**Substitution Trials on a Minibinder for a Bacterial Radical Activating Enzyme Protein**

The target was a radical activating enzyme protein from Bacteria, of which the sequence used may be a single domain. The binder was a minibinder of 85 residues.

Target sequence: MVPIPGLDFGVDIKLMKDIIEDVNKIYGLDHKQVNSMGDSVRERIYALAAIQGSQFIGKKISDAILKVVIRDVAKRVLAKQTKWFPILGQAISASVSYYFMKKIGDEHIAKCEKVVKELL

Starting design: QSQLERMERRLERMKKEVARLQAAVFEAFEEVEEAEGEEDEKAKRKKLENLIIASTKAMLNYMQFLAAYEILRRAFDFMRRLRNQ

Predicted starting complex, target first:
Amino acid sequence: MVPIPGLDFGVDIKLMKDIIEDVNKIYGLDHKQVNSMGDSVRERIYALAAIQGSQFIGKKISDAILKVVIRDVAKRVLAKQTKWFPILGQAISASVSYYFMKKIGDEHIAKCEKVVKELL
Amino acid sequence: QSQLERMERRLERMKKEVARLQAAVFEAFEEVEEAEGEEDEKAKRKKLENLIIASTKAMLNYMQFLAAYEILRRAFDFMRRLRNQ
């Protein structure tokens, strides 16, 4: 059993939001960029984002959306690594925060890569 | 790119701050062992506690910023490779 108060695992919400917005900008998929596109291109991007299961592509990132994604990632990780997690979190909480932040970011990048490749 | 370079410089500063705080914790621990009298020991234990908290926060901040840097570096590398295909 793992206590999950707030379900953020020590992830710096402001920093994580800023990084997700920066990743979107780098890929050409932030809120402003997508909304400046023609209607058909914008709708295609949102359809591709939905296929990839992305909560972030083309959107301005809110704390609520990010916390939902953090909870989803945490549930999936805990379901796969339950024997590991109490040991990892005991004396190395910084390493746990790093792991979850990396997991969230890398999954988002993978989805952005697929969307961009489909548009090319 | 300049964002990544700024992040690298901040990471180096954060790494040095972690090292500085860890050294301060070690010194504060020695001060507790060398304390003379109950009031002196109490004061030095409080200082040690505060330094442990600061060191822990600095390490957390450093590790999270390192993750942020690695995420952005990966995104920039992908787009650079796409441009150079």
């Amino acid at each position: 059993m793992v206590p999950i108060p707030g379900l953020d695992f020590g992830v710096d919400i402001k920093l994580m939001k800023d990084i997700i917005e920066d990743v979107n900008k780098i890929y050409g998929l932030d809120h402003k960029q997508v909304n400046s596109m023609g209607d058909s291109v914008r709708e295609r991007i949102y359809a591709l984002a939905a296929i990839q299961g992305s909560q972030f592509i083309g959107k301005k990132i809110s704390d609520a959306i990010l916390k939902v994604v953090i909870r989803d990632v945490a549930k999936r990780v805990l379901a796969k690594q339950t024997k590991w997690f109490p040991i990892l979190g005991q004396a190395i909480s910084a390493s746990v925060s790093y792991y979850f932040m990396k997991k969230i970011g890398d999954e988002h990048i993978a989805k952005c890569e697929k969307v961009v490749k489909e548009l090319l | 790119q300049s964002q990544l370079e700024r992040m690298e410089r901040r990471l180096e500063r954060m790494k040095k701050e972690v090292a500085r705080l860890q050294a301060a914790v070690f010194e504060a621990f020695e001060e507790v062992e060398e304390a003379e009298g109950e009031e002196d020991e109490k004061a030095k234990r409080k200082k040690l506690e505060n330094l442990i908290i600061a060191s822990t926060k600095a390490m957390l901040n450093y590790m999270q910023f390192l993750a942020a840097y690695e995420i952005l570096r990966r995104a920039f590398d992908f787009m650079r490779r796409l441009r150079n295909q």

The structures and the binding outcomes reported here were both computed; no experiment stands behind either.

The site on the target was largely helical. One stretch ran from Leu15 to Tyr27 and another from Ala94 to Lys117, with the loop residues Gly10 to Asp12 at one edge and Leu120 at the other. The binder met it mainly through its second helix. Near the start of the contact, binder Leu60 and Met63 packed on target Ala94, and Gln64 hydrogen-bonded to the backbone of Gly10 and Asp12. In the middle, Ala68, Ile71 and Leu72 covered target Ile19, while Glu70 paired with Lys102 and Arg74 with Asp106. Further along, Ala75, Phe76, Phe78 and Met79 lay against Ile26, Tyr27 and their neighbours, and Leu82 reached Leu120. From the first helix, Gln3 hydrogen-bonded to target Asp22. The starting design served as the first working design.

1. After E70I + I71Y + A75Y, the candidate was predicted to hold the target far more loosely than the working design did, and it was set aside. In the second helix, Glu70 had hydrogen-bonded to target Tyr98 and formed a salt bridge with Lys102, Ile71 had packed on Ile19, Lys102 and Gly105, and Ala75 had packed on Ile26 and Tyr27. The model could not place the candidate reliably, so its new contacts cannot be read. Loss of the negative charge facing Lys102 may have contributed, but the three substitutions were not separated.

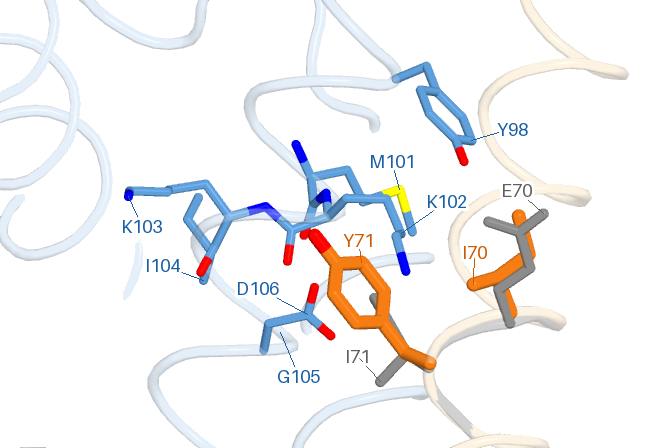
Close-up of E70I and I71Y laid onto the earlier design's pose, with the old side chains in gray, the new ones in orange and target residues including Tyr98, Lys102 and Gly105 in blue. Only one of the repeated predictions is pictured each time, with dashes for its possible hydrogen bonds; only those that persist from model to model count as bonds in the text.

2. For the candidate with N61D + Q64R + L66T, predicted binding improved relative to the working design, and all three substitutions were carried forward. Residue 61 made no steady target contact before or after. Gln64 had hydrogen-bonded to the backbone of target Gly10 and Asp12; Arg64 kept the bond to Gly10 and packed on Asp12 and Met101. Leu66 had packed on target Tyr98, which Thr66 only grazed. A positive charge beside Asp12 may have helped, although the contacts do not show which substitution mattered.

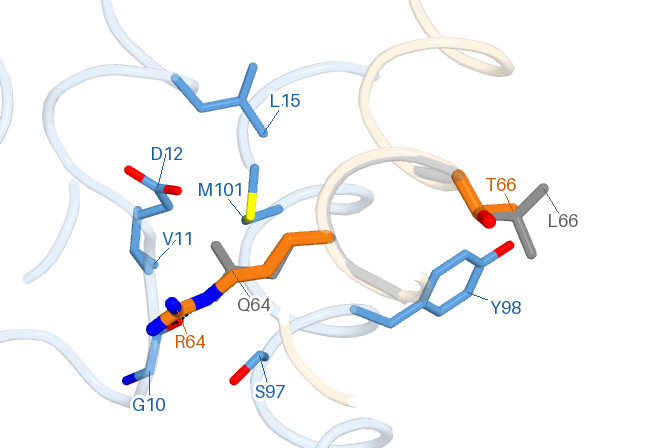
Close-up of Q64R and L66T, with target residues including Gly10, Asp12, Tyr98 and Met101.

3. The candidate with R64M + E70M + R74Y was a much weaker predicted hit than the working design, which therefore stood. Arg64 had bonded to the Gly10 backbone, Glu70 had paired with target Lys102, and Arg74 had formed a salt bridge with target Asp106 while packing on Ile109. No trustworthy placement was obtained for the candidate. All three substitutions removed a charge, which probably cost the interface its polar pairings, but their shares cannot be told apart.

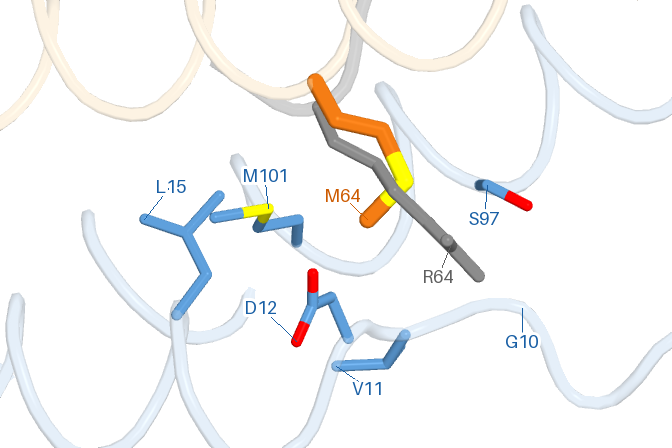
Close-up of R64M, with target residues including Gly10, Asp12, Ser97 and Met101.

4. The binder was next changed by Q3E + L60V + R64K, and the predicted consequence was a severe impairment; the working design was retained. Gln3, in the first helix, had hydrogen-bonded to target Asp22. Leu60 had lightly touched Ala94 and Ser97, and Arg64 had held the Gly10 backbone. The candidate's own pose was too uncertain to interpret. Glu3 would have brought a negative charge towards the acidic Asp22, a plausible though unisolated cause.

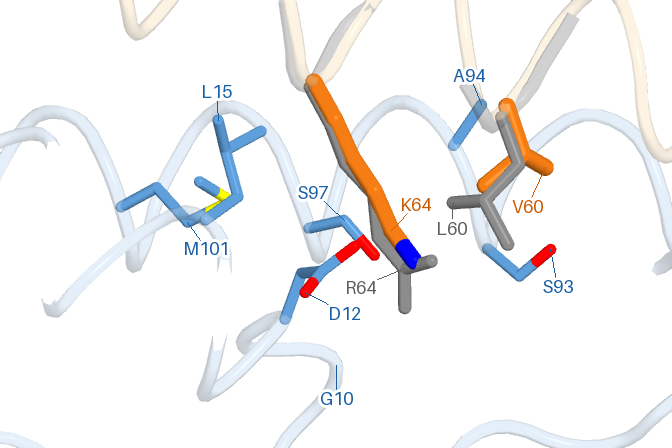
Close-up of L60V and R64K, with target residues including Gly10, Asp12, Ala94 and Ser97.

5. After D40E + R64M, the candidate was predicted to hold on more loosely than the working design, and it was not adopted. Residue 40 had no steady target contact in either form. Met64 still packed on target Asp12 and Met101, and also on Ser97, but the hydrogen bond from Arg64 to the Gly10 backbone was gone. Methionine cannot replace that polar contact, which is the likeliest reason for the loss.

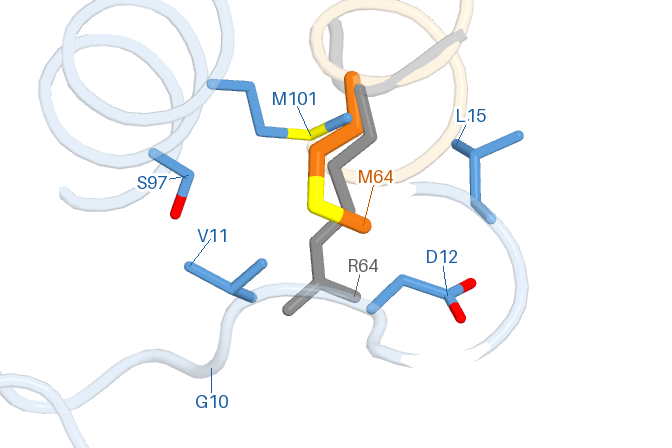
Close-up of R64M, here tried with D40E, with target residues including Gly10, Asp12, Ser97 and Met101.

6. For the candidate with F65Y, predicted binding stayed about level with that of the working design, which was kept. Phe65, in the second helix, had packed on target Leu15, and Tyr65 did the same. The two side chains share an aromatic ring, and the added hydroxyl gained no listed contact, which probably explains the small effect.

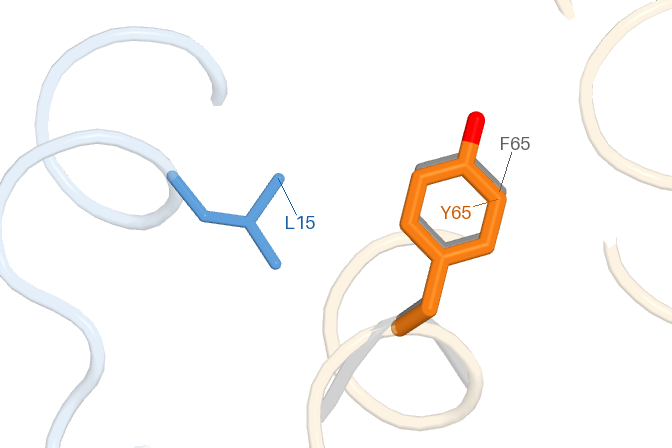
Close-up of F65Y beside target Leu15.

7. The candidate with R64K was a weaker predicted hit than the working design, and Arg64 was kept. Lys64 still packed on target Asp12 and Met101 and gained a salt bridge with Asp12, but it lost the hydrogen bond to the Gly10 backbone. Elsewhere, Ala68 no longer packed on Leu15, nor Leu72 on Ile19. Positive charge alone therefore seems insufficient here; the lost backbone bond may matter more.

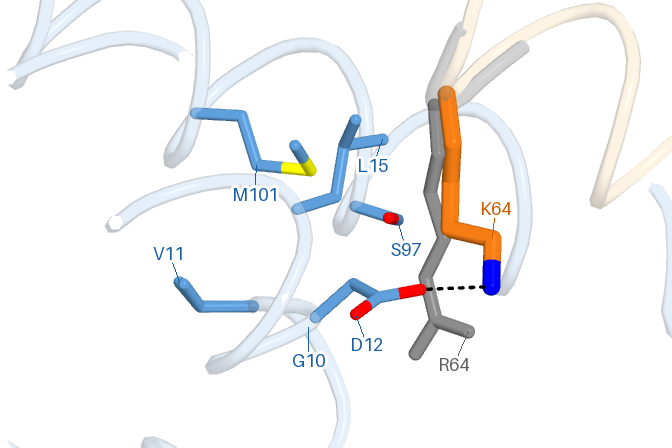
Close-up of R64K, with target residues including Gly10, Val11, Asp12 and Met101.

8. The binder was then changed by A68S, with a predicted impairment of binding, and Ala68 was retained. This residue had packed on target Leu15 and Ile19, whereas Ser68 packed only on Ile19. Arg64 gained a hydrogen bond to target Ser97, without evident benefit. A polar hydroxyl probably suits this greasy patch less well than a plain methyl group.

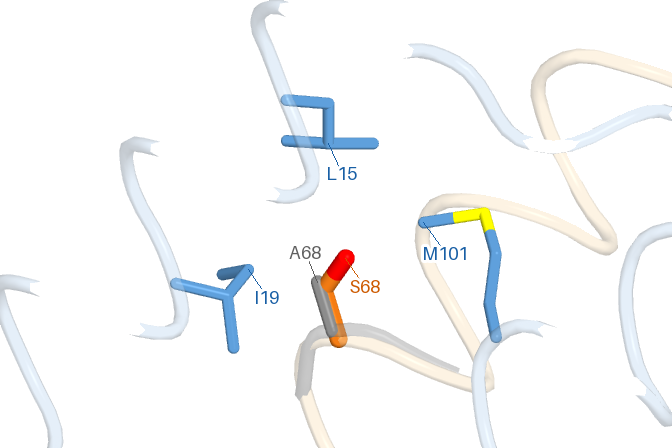
Close-up of A68S, with target residues Leu15, Ile19 and Met101.

9. After M63N + A68E + I71E, the candidate was predicted to hold the target far more loosely than the working design, and it was rejected. Met63 had packed on target Ala94 and Tyr98, Ala68 on Leu15 and Ile19, and Ile71 on Ile19, Lys102 and Gly105. The candidate could not be placed with confidence. Two acidic side chains were probably poor company for nonpolar Leu15 and Ile19, but the substitutions were tried only together.

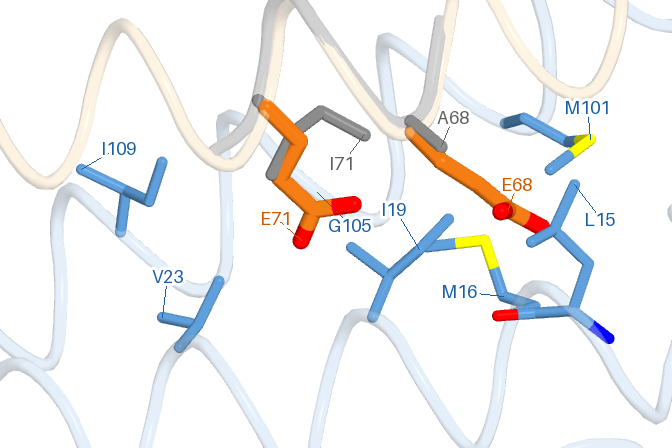
Close-up of A68E and I71E laid onto the earlier design's pose, with target residues including Leu15, Ile19 and Gly105.

10. For the candidate with A67Q + R74E + F78W, predicted binding deteriorated sharply relative to the working design, which stayed in place. Ala67 had packed on target Tyr98 and Lys102, Arg74 had paired with Asp106, and Phe78 had packed on Tyr27, Glu113 and Lys117. The new pose was not reliable enough to describe. R74E would have set one acid against another at Asp106, a likely contributor among three.

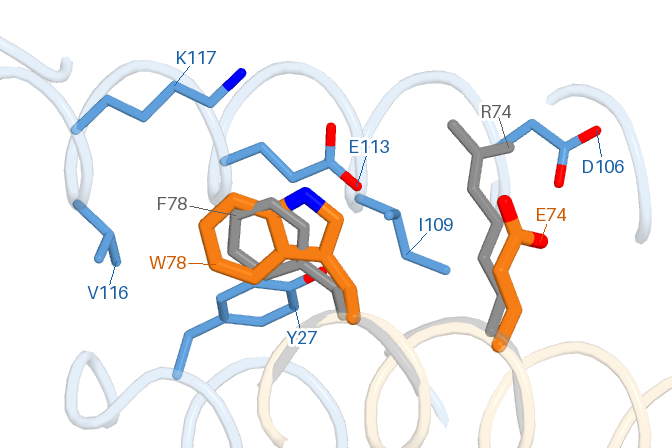
Close-up of R74E and F78W, with target residues including Tyr27, Asp106, Glu113 and Lys117.

11. The candidate with E70L + F76L + F78I was predicted to be a hit comparable to the working design, and none of its substitutions was carried forward. Leu70 still packed on target Tyr98 and Lys102, but without the hydrogen bond and salt bridge of Glu70. Leu76 kept the packing of Phe76 on Ile26, while Ile78 kept only Glu113 of the three contacts of Phe78. Leu72 exchanged Ile19 and Asp22 for Ile26, Ala75 lost Ile26, and Arg74 came close to the like-charged Lys102. Retained nonpolar packing may have offset the losses.

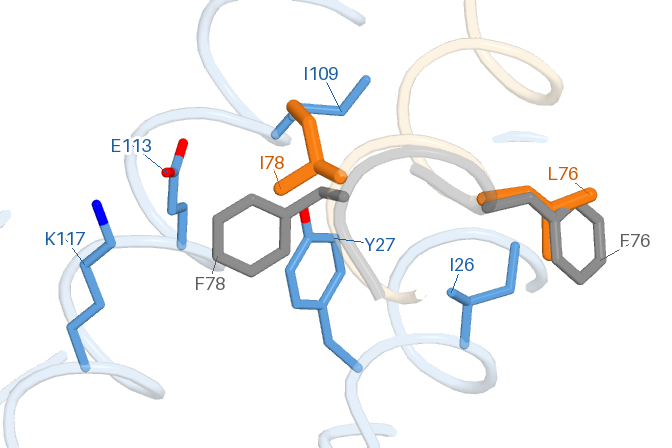
Close-up of F76L and F78I, with target residues including Ile26, Tyr27, Glu113 and Lys117.

12. The binder was changed by Q1N + F65L, and the predicted result was an enhancement; both substitutions entered the working design. Residue 1 lies in a loop and had no steady target contact in either form. Phe65 had packed on target Leu15, which Leu65 only brushed, and Leu72 lost its packing on Ile19. The contacts do not explain the gain, and the two substitutions were not separated.

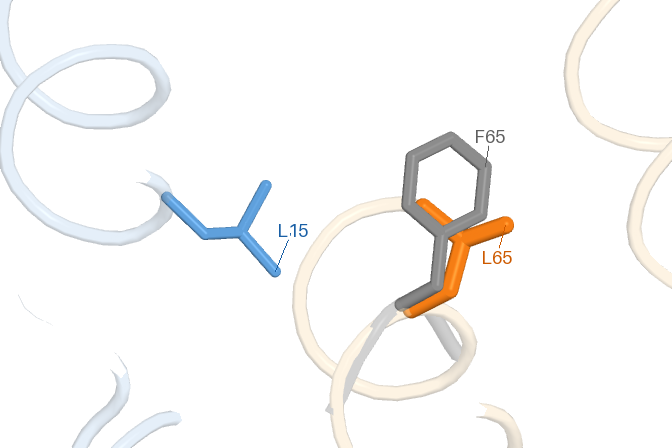
Close-up of F65L beside target Leu15.

13. After A68F, the candidate was predicted to hold on far more loosely than the working design, and Ala68 was again kept. Phe68 packed on target Leu15 and Ile19, as alanine had, and on Asp18 as well, while Arg64 gained a salt bridge with Asp12. More contact thus accompanied a worse prediction. The likeliest reason is size: the ring is probably too bulky for this position.

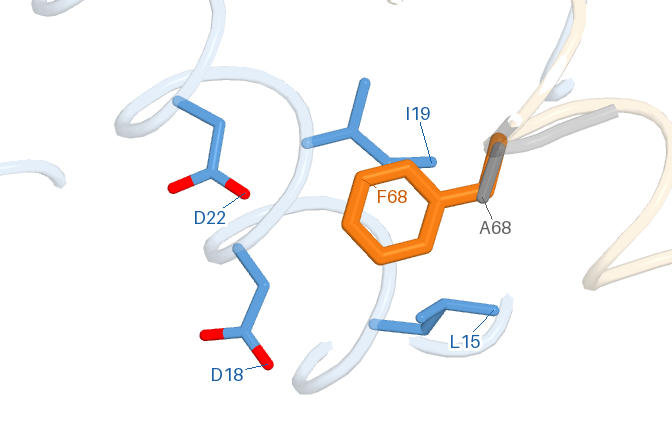
Close-up of A68F, with target residues Leu15, Asp18, Ile19 and Asp22.

14. For the candidate with R64S + T66V, predicted binding deteriorated relative to the working design, which was retained. Ser64 hydrogen-bonded to target Ser97 and packed on Met101, but it gave up the Gly10 backbone and Asp12. Val66 packed on Tyr98, which Thr66 had barely met, and Leu72 regained Ile19. The short serine probably could not replace what arginine had supplied, though the share of T66V is unknown.

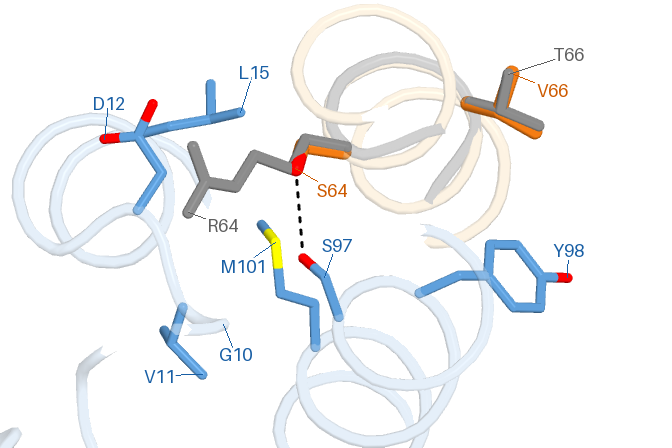
Close-up of R64S and T66V, with target residues including Gly10, Asp12, Ser97 and Tyr98.

15. The candidate with M59N was a stronger predicted hit than the working design, and the substitution was carried forward. Met59, near the start of the contacting stretch, had only skimmed target Ala94, and Asn59 did likewise. Elsewhere, Leu72 recovered its packing on Ile19, and Ala75 gained Val23. A polar side chain may simply suit a position with so little nonpolar contact.

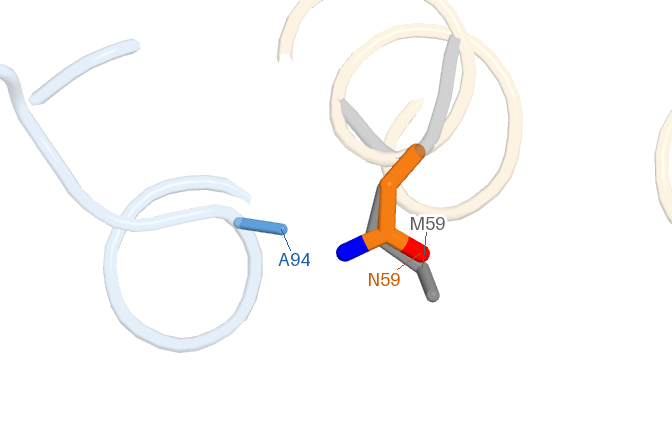
Close-up of M59N beside target Ala94.

16. The binder was changed by L65I + L72E + F78G, and the predicted consequence was an impairment, so the working design stood. Ile65 packed on target Leu15 more firmly than Leu65 had. Leu72 had packed on Ile19 and Asp22; Glu72 lost Ile19 and lay near the like-charged Asp22. Gly78 barely met Tyr27 and Glu113, and lost Lys117. Some packing was gained around Glu113 and Val116, but Phe76 lost Ile26 and Leu82 lost Leu120. Repulsion at Asp22 is a probable factor, not an isolated one.

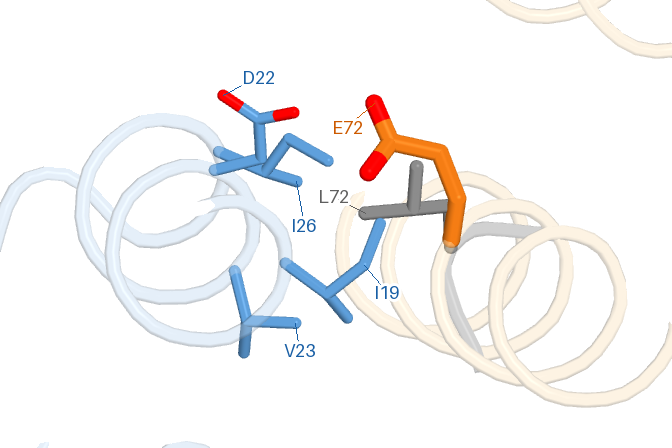
Close-up of L72E, with target residues Ile19, Asp22, Val23 and Ile26.

17. After F78Y, the candidate was predicted to hold the target about as tightly as the working design did, and Phe78 was left in place. Both side chains packed on target Tyr27, Glu113 and Lys117. The shared aromatic ring probably accounts for the similar result.

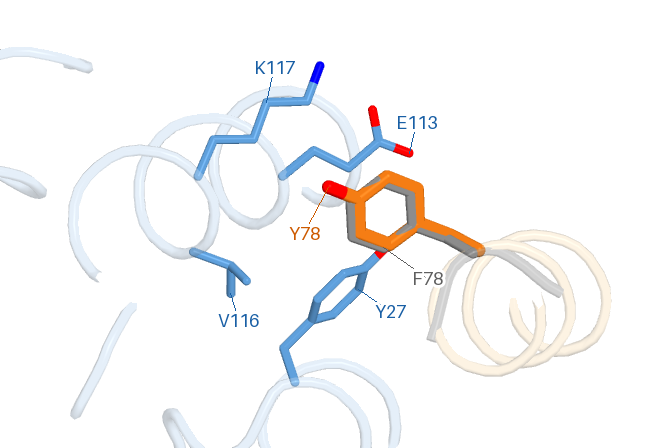
Close-up of F78Y, with target residues Tyr27, Glu113, Val116 and Lys117.

18. For the candidate with L72G, predicted binding deteriorated greatly relative to the working design, and Leu72 was retained. Leucine had packed on target Ile19 and Asp22, whereas Gly72 barely touched Ile19 and Ile26. Leu65 gained packing on Leu15, but Phe76 lost Ile26. Glycine has no side chain with which to fill the space, which probably explains the loss.

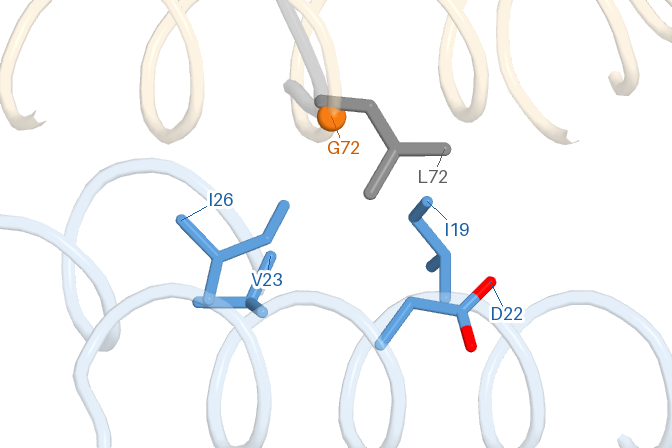
Close-up of L72G, with target residues Ile19, Asp22, Val23 and Ile26.

The best design overall was therefore the one reached with M59N. It carried Q1N, M59N, N61D, Q64R, F65L and L66T, and was predicted to bind far better than the starting design.

Final design: NSQLERMERRLERMKKEVARLQAAVFEAFEEVEEAEGEEDEKAKRKKLENLIIASTKANLDYMRLTAAYEILRRAFDFMRRLRNQ

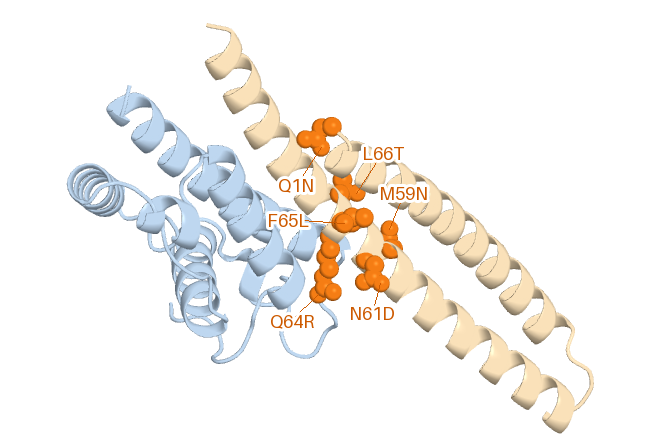
The whole final complex, with the target in pale blue, the binder in pale orange and the side chains that differ from the start as orange spheres.

Taken together, the predictions favored a binder whose second helix offers this target a nonpolar stripe flanked by well-placed charges. The clearest evidence concerns three positions. At 64, arginine was favored: it bonds to the Gly10 backbone beside Asp12, and lysine alone, or methionine or serine in company, did worse. At 68, facing Leu15 and Ile19, a small nonpolar residue was favored, since serine and phenylalanine each failed to match alanine. At 72, leucine was favored over glycine, and glutamate near Asp22 also fared worse, though in company.

Position 78 appeared to want a nonpolar or aromatic side chain against Tyr27 and Glu113. Tyrosine served about as well as phenylalanine, and isoleucine was tolerated in a combination; glycine and tryptophan appeared only in combinations that did worse. Position 65 accepted an aromatic ring or leucine. Asparagine was favored at 59, where contact is slight.

Other advice is more tentative. Arg74 pairs with Asp106 and, in the final design, Glu113, so a positive charge there is sensible, but its replacements were never tested alone. Glu70 suits Lys102, yet leucine was tolerated in one combination. Gln3, Leu60, Met63, Ala67, Ile71 and Ala75 are best left alone, because changes there came only within groups that fared much worse. The predictions advise against acids near Asp22 and Asp106, bulk or polarity at 68, and judging a substitution by the amount of contact it adds.